Antibody mutations at a helix-and-strand surface of a HicB-like antitoxin

How can one antibody fit a surface that mixes charge with exposed nonpolar patches? The target, a bacterial protein with a HicB-like antitoxin domain, presents a glutamate-rich helix beside short strands and loops. Its charged groups are costly to remove from water without polar partners, while its glycines and alanines offer little side chain to grip.

Target sequence: MQRRFKVILEKNDSNGYTVTVPALPGCVTQGKNKSEALERIREAIQGYLEALEIEGLPMPESDIDVAEVEVAYGV

Starting antibody Fv: VH: QVQLVQSGAEVKKPGASVKVSCKASGYTFTYFDIHWVRQAPGQGLEWMGWIFPKSGSTNYAQKVQGRVTMTADTSTSTAYMDLRSLRSDDTAVYYCARLTSPWGLNVWGQGTTVTVSS VL: DIVMTQTPLSLSVTPGQPASISCKSSQSLVISNYINLLYWYLQKPGQPPQLLIYEASNRASGVPDRFSGSGSGTDFTLKISRVEAEDVGIYYCMQTRGLPYTFGQGTKVEIK

Folding the sequences together gives this model.
Amino acid sequence: MQRRFKVILEKNDSNGYTVTVPALPGCVTQGKNKSEALERIREAIQGYLEALEIEGLPMPESDIDVAEVEVAYGV
Amino acid sequence: QVQLVQSGAEVKKPGASVKVSCKASGYTFTYFDIHWVRQAPGQGLEWMGWIFPKSGSTNYAQKVQGRVTMTADTSTSTAYMDLRSLRSDDTAVYYCARLTSPWGLNVWGQGTTVTVSS
Amino acid sequence: DIVMTQTPLSLSVTPGQPASISCKSSQSLVISNYINLLYWYLQKPGQPPQLLIYEASNRASGVPDRFSGSGSGTDFTLKISRVEAEDVGIYYCMQTRGLPYTFGQGTKVEIK
Repeated sequence: MQRRFKVILEKNDSNGYTVTVPALPGCVTQGKNKSEALERIREAIQGYLEALEIEGLPMPESDIDVAEVEVAYGV
Repeated sequence: QVQLVQSGAEVKKPGASVKVSCKASGYTFTYFDIHWVRQAPGQGLEWMGWIFPKSGSTNYAQKVQGRVTMTADTSTSTAYMDLRSLRSDDTAVYYCARLTSPWGLNVWGQGTTVTVSS
Repeated sequence: DIVMTQTPLSLSVTPGQPASISCKSSQSLVISNYINLLYWYLQKPGQPPQLLIYEASNRASGVPDRFSGSGSGTDFTLKISRVEAEDVGIYYCMQTRGLPYTFGQGTKVEIK
């Protein structure tokens, strides 16, 4: 079964990316570029969910939303 | 039970190479990086690098860049660290670890003592 | 490299008394969503390190509640509310905010 998790990519000081998963506290990884960072976070999410199962902890839900708002600035 | 089991102690001469193995069990090997951390006698911990087993992608600490090769065999769930051109200051206990995993999946191997002496 | 500085480097504690270890980083360890990428490990004599605290304040599985972590940004503290004989060893903080990952020098905790 496939699930979707929103991720946040943040460029880090090493010209790479740090990726966090808002729905999964503690699920963080890094990559040298976006492609590597996304591949690594995909596996990290799977590992996070496996860890919850091994520890007998409840599965988190993805309950965040992302929205864009337009604002006027200046004249 | 999640485990990392490492190969046995090694005694080497300066200029030789050492290859330490780290066999993983109890979890899906490709889901996590394997990190290598060493500890010289009476000293603190020093991170050496990681390998991402699914892709074979690696990141090495600058201090060992050029002398270390980290590999993974996904068919045997085993990671390897090969350190070349050994010096006496490479004498240390070498650990493999799932270093940043939260909860009970932060696991360290038992350590492999590498002694480099003339 | 992000430098991690622990104080004290050695601590001798009467059983049942509290202990406190400071860890300071040369750069902020915070990333998006208020996550502090700071970890505490205990290395008992003759053993590999074991995780106590992840992300500054979360106890790892099986870690007694007498261990607590606090702090944010560059200043972090590990507290042991009542030191027991089994808590003897060397405590390390570690950051994963930047590469290479770096550890503090270690704090040796002994029983008086």

All structures and binding outcomes here are computer predictions, not measurements. Antibody residues carry H: for the heavy chain or L: for the light chain and are numbered sequentially along each. Target residues have no prefix.

1. Suppose H:Y27->D is present in CDR-H1. Does the antibody become a poorer binder? No, it is predicted to bind about as well, and the starting design is kept. The tyrosine grazes E50, whereas the aspartate grazes I54. H:T28 loses its hydrogen bonds to E50, but L:Q27 gains one to D13 and L:Y101 settles against Q30, so the changes may offset each other.

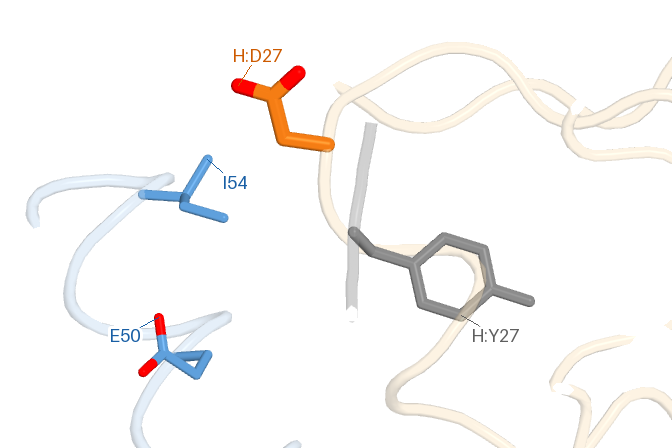
H:Y27->D near E50 and I54, with the old side chain in gray, the new one in orange and target residues in blue. These views use one predicted model apiece and draw its polar contacts as dashes; a bond that most other predictions lack is treated as absent in the text.

2. Is a mutant with H:F32->I and H:T58->V preferred over the starting design? No, neither is predicted to bind better, so nothing is carried forward. Originally H:F32 rests on G47 and H:T58 makes a backbone hydrogen bond to K32. The mutant cannot be placed reliably on the target, so contacts cannot explain the result.

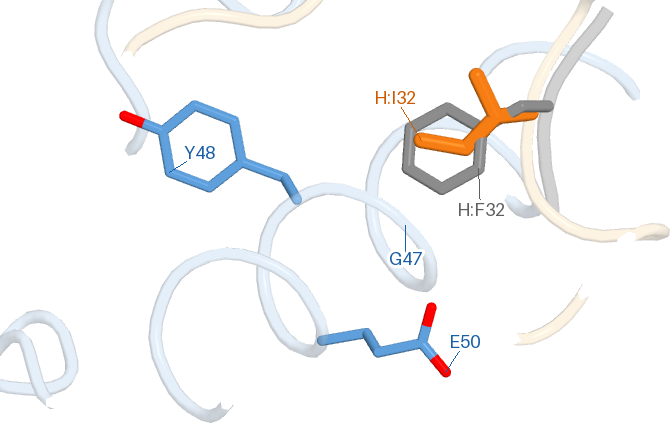
H:F32->I, shown with G47, Y48 and E50.

3. Does H:Y31->N make binding weaker or stronger? Probably neither: the predictions are roughly equal, and the starting design stays. The tyrosine lies across Q46, G47 and E50 on the helix. Asparagine trades that coverage for a hydrogen bond to E50, while H:K54 loses its packing and salt bridge with E43. The new bond may compensate in this setting.

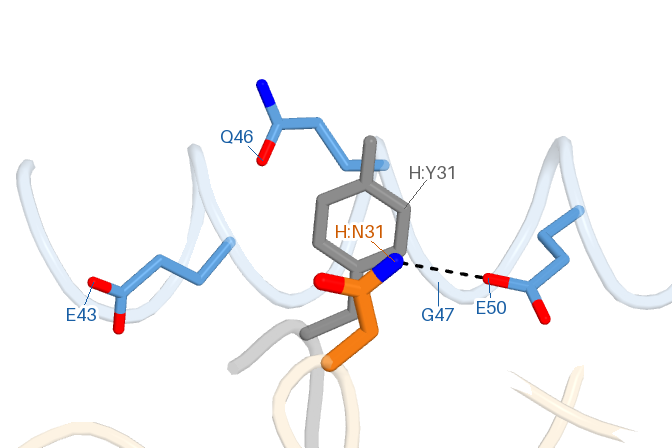
H:Y31->N beside E43, Q46, G47 and E50.

4. Suppose H:F32->Y and H:W103->F are made together. Does binding suffer? No, it is predicted to be far stronger, and this becomes the best design so far. H:Y32 still rests on G47, but also meets E50 and hydrogen-bonds to it and to the G47 backbone. In CDR-H3, the smaller H:F103 keeps the contact with Y48 and gives up L52 and L57. The antibody shifts, bringing H:V2 against I54. The added hydroxyl plausibly suits this polar stretch of helix, though neither mutation can be credited alone.

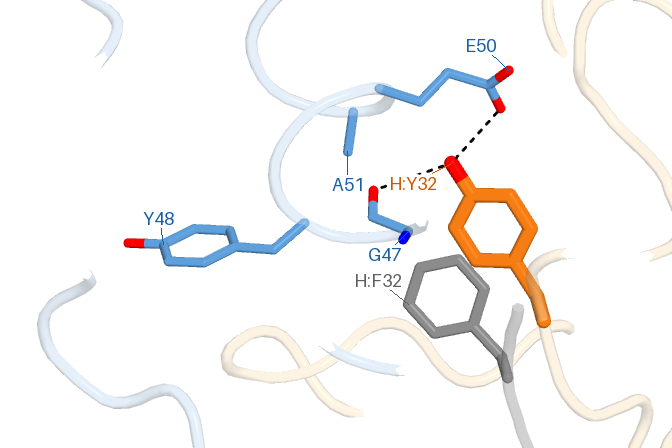
H:F32->Y beside G47, Y48, E50 and A51.

5. Is the H:Y27->R mutant preferred over the best design so far? No, its predicted binding is far weaker, and tyrosine stays. The ring only skims E50 and I54, and arginine skims E50 without forming a salt bridge. The antibody moves, gaining contacts at R40 and E43 but losing H:V2 against I54 and the H:T28 hydrogen bonds to E50. Tyrosine may help hold CDR-H1 in the arrangement this design uses.

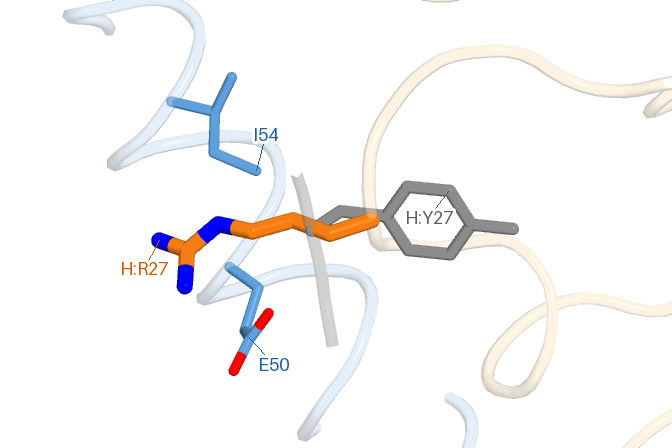
H:Y27->R near E50 and I54.

6. Do H:T100->L and H:P102->E in CDR-H3 weaken binding or strengthen it? They most likely weaken it, by the prediction, and both are dropped. Threonine lightly touches G47 and A51, while leucine finds no lasting contact. Proline sits against G26 and Y48, while glutamate only brushes G26 and C27. The pose changes, and H:Y32 loses its hold on E50. Replacing a rigid, nonpolar ring with a flexible acid may unsettle the loop, but the leucine could also be responsible.

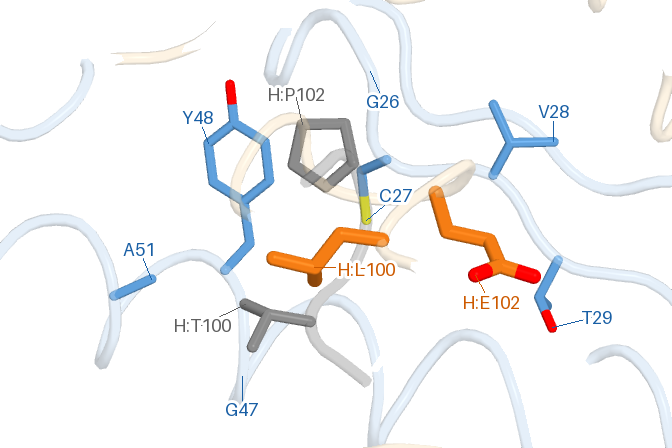
H:P102->E and H:T100->L with G26, C27, V28, T29, G47, Y48 and A51.

7. Suppose the antibody carries H:Y27->K and L:T96->D. Is it a poorer binder? Yes, it is predicted to be far poorer, and neither mutation is kept. Lysine loses the tyrosine's light touch on E50 and I54. In CDR-L3, aspartate turns a faint contact with Q30 into a backbone hydrogen bond. As with arginine at H:27, the antibody shifts, H:V2 leaves I54 and H:T28 loses its bonds to E50. That resemblance points to the lysine without isolating it.

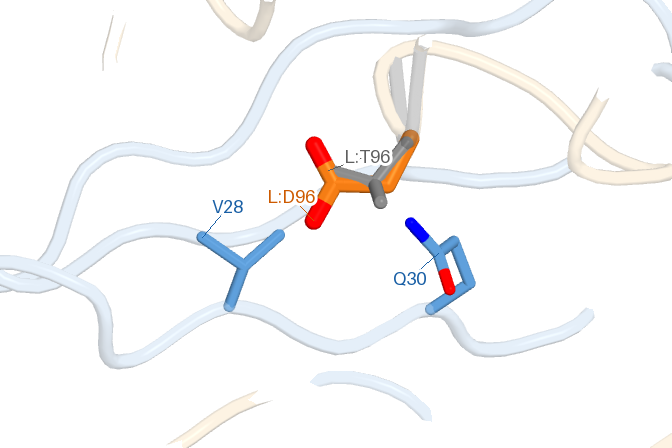
L:T96->D near V28 and Q30, with the earlier antibody overlaid on the new pose.

8. Is the H:L99->F mutant preferred for engaging the target? Yes, it is predicted to bind better and becomes the best design so far. Neither side chain at this CDR-H3 position keeps contact with the target. Elsewhere, H:Y32 gains a hydrogen bond to the A51 backbone and H:F103 comes to rest on A51. The larger ring may act indirectly, by positioning the residues that face the helix.

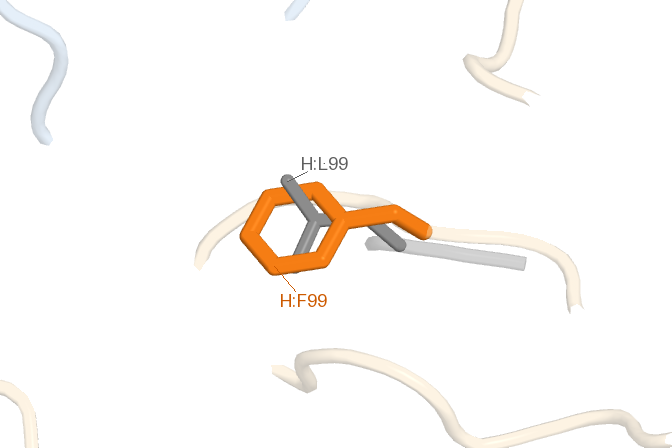
H:L99->F, with no target residue close enough to show.

9. Does H:Y31->N make this updated design bind more weakly or more strongly? Far more weakly, the prediction says, so tyrosine stays. The ring lies against Q46 and E50, whereas asparagine meets Q46 and G47 and hydrogen-bonds to E50. The antibody shifts, separating H:V2 from I54, H:Y32 from A51 and H:F103 from Y48. The same mutation is neutral in mutant 3, which suggests that the ring's value depends on the surrounding residues and the pose they set.

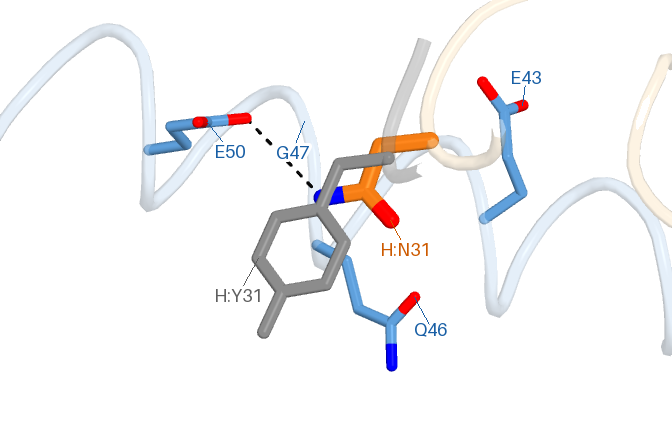
H:Y31->N, shown with E43, Q46, G47 and E50.

10. Suppose L:P100->T is present in CDR-L3. Does binding become poorer? No, it is predicted to be far better, making this the best design so far. Neither residue engages the target steadily. H:Y31 gains a hydrogen bond to Q46 and contact with G47, and H:F52 reaches E39, while H:Y32 and H:F103 leave A51 and L:I31 leaves Q30. Removing proline's backbone constraint may let the loops seat differently, but these exchanges do not clearly explain so large a gain.

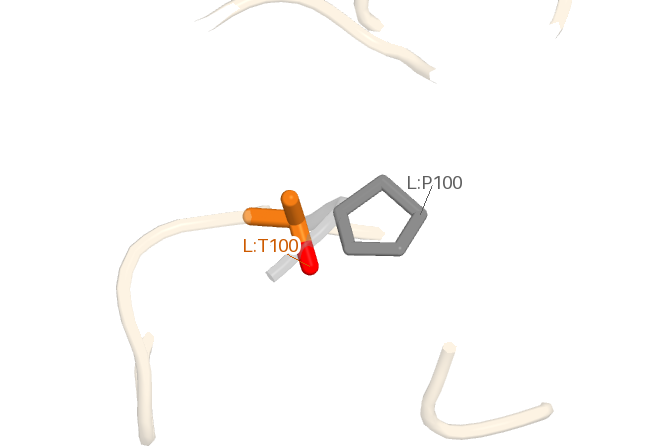
L:P100->T, with the earlier antibody overlaid on the new pose and no target residue near enough to draw.

11. Is the H:F52->S mutant preferred over the best design so far? No, it is predicted to bind less well and is set aside. This CDR-H2 phenylalanine covers E39, R40 and E43, while serine hardly reaches R40 and E43. Hydrogen bonds to Q46, E36 and K32 disappear, and H:D33 ends up near the like-charged E43. The ring probably provides a broad surface for the hydrocarbon stems of the charged side chains.

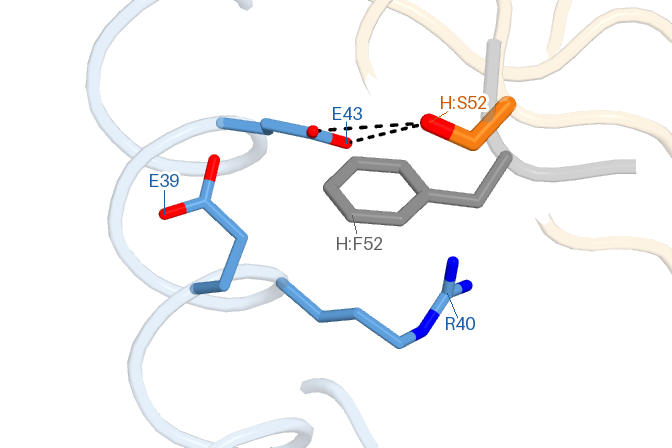
H:F52->S facing E39, R40 and E43.

12. Does H:T30->H give weaker binding or stronger? Probably neither, as the predictions are about level, and threonine is retained. Either residue only grazes E43, and the other contacts are unchanged. This position appears to sit at the rim of the interface, with room for a larger side chain.

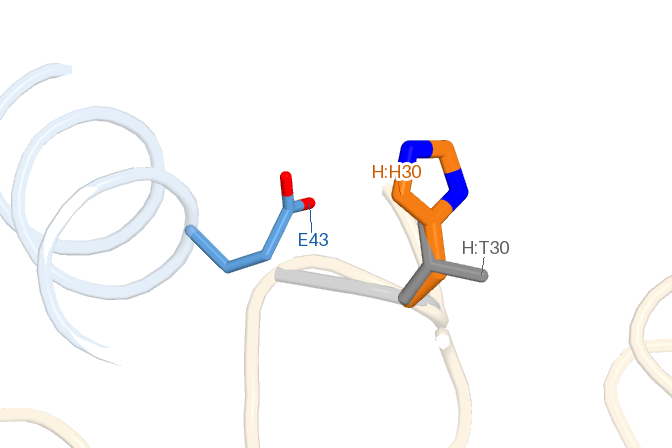
H:T30->H near E43.

13. Suppose L:S32->P and L:G98->Q are both present. Is the antibody a poorer binder? Yes, a far poorer one by prediction, so both are dropped. Serine skims E10 and T20, and proline presses against E10. Glutamine, like the glycine before it, scarcely meets Q30. The losses appear in the heavy chain, where H:Y31 loses its hydrogen bond to Q46, H:K54 its packing against E43 and H:F103 its contact with Y48. Adding proline and removing glycine both restrict the backbone, so either could alter how the antibody sits.

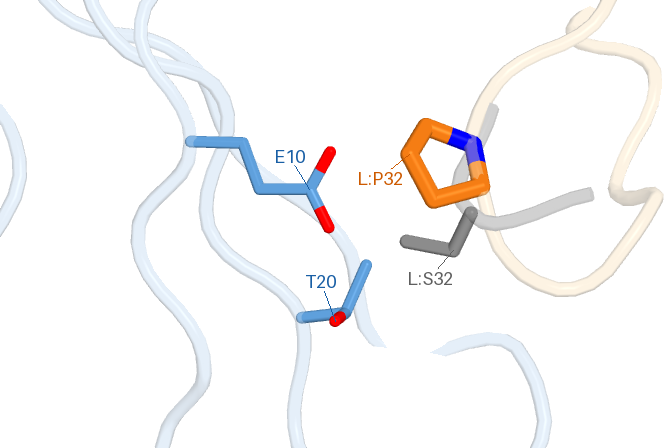
L:S32->P near E10 and T20.

14. Is the H:S101->K mutant the preferred one? No, the best design so far is predicted to bind far better and is kept. Serine tucks against C27 and hydrogen-bonds to the V28 backbone. Lysine stretches across V28, T29 and A44, losing that bond and bringing positive charge close to R40. Hydrogen bonds to Q46, E36 and K32 also go. Both bulk and repulsion probably count against it, even on a largely acidic surface.

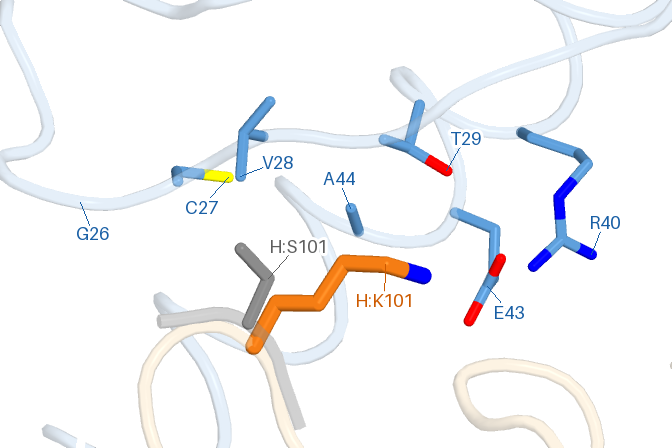
H:S101->K among G26, C27, V28, T29, R40, E43 and A44.

15. Do H:S57->Q and L:I31->Y make binding weaker or stronger? Much weaker, according to the prediction, and neither is kept. Glutamine preserves serine's hydrogen bond to E36, and tyrosine adds T18 to isoleucine's contact with V28. However, hydrogen bonds to Q46 and K32 are lost, and H:D33 gains a backbone hydrogen bond to E43 while bringing like charges together. The larger side chains may disturb the wider fit, though their effects cannot be separated.

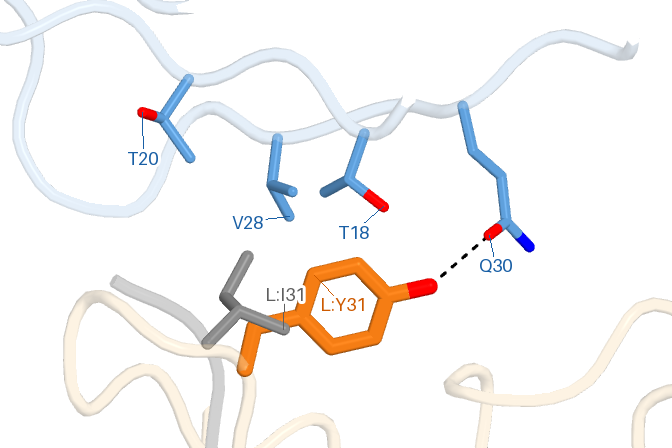
L:I31->Y beside T18, T20, V28 and Q30.

16. Suppose H:F52->R is present. Does the antibody become a poorer binder? Yes, its predicted binding is weaker, and phenylalanine stays. Where the ring covers E39, R40 and E43, arginine forms salt bridges with the glutamates but lies against the like-charged R40. As with serine here, H:D33 nears E43 and hydrogen bonds to Q46, E36 and K32 are lost. The shared pattern suggests that losing the ring is the main cost, one the salt bridges do not repay.

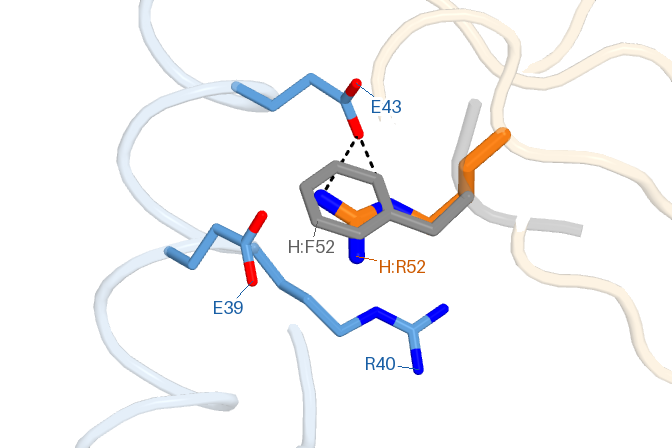
H:F52->R facing E39, R40 and E43.

Which design comes out best overall? Mutant 10, which carries H:F32->Y, H:L99->F, H:W103->F and L:P100->T. It is predicted to bind far better than the starting design, and its interface is modelled with confidence.

Final sequence: VH: QVQLVQSGAEVKKPGASVKVSCKASGYTFTYYDIHWVRQAPGQGLEWMGWIFPKSGSTNYAQKVQGRVTMTADTSTSTAYMDLRSLRSDDTAVYYCARFTSPFGLNVWGQGTTVTVSS VL: DIVMTQTPLSLSVTPGQPASISCKSSQSLVISNYINLLYWYLQKPGQPPQLLIYEASNRASGVPDRFSGSGSGTDFTLKISRVEAEDVGIYYCMQTRGLTYTFGQGTKVEIK

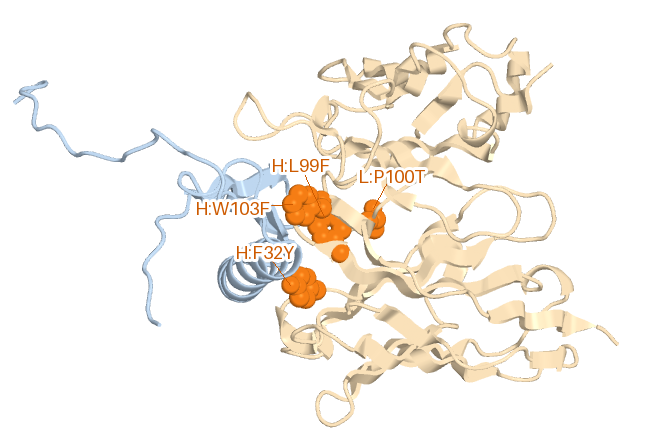
The final complex, with the target in pale blue, the antibody in pale orange and side chains that differ from the start as orange spheres.

What does this target want from a binder? Along the helix, the predictions favor aromatic side chains supported by polar contacts. H:Y31 and H:Y32 cover the region around G47 and hydrogen-bond to Q46 and E50 respectively, with H:T28 also holding E50. H:F52 spans E39, R40 and E43, and H:W50 also lies against R40. Salt bridges join H:D33 to R40 and H:K54 to E43, while H:S57 and H:T58 hydrogen-bond to E36 and K32.

Beside the helix, they favor a small hydrogen-bonding residue at H:101 for the V28 backbone. Nonpolar contacts surround it, with H:P102 and H:F103 against Y48 and L:I31, L:I35 and L:L37 against V28. Positions with little or no direct contact matter too: the predictions prefer phenylalanine at H:99, threonine at L:100 and, once H:Y32 and H:F103 are present, tyrosine over a basic residue at H:27.

They argue against giving up the rings at H:31 and H:52, and against adding positive charge simply because the target is acidic, especially near R40. The paired mutations also suggest caution with changes that stiffen the light-chain loops or enlarge residues that already fit, since a local gain in contact can come with losses across the interface.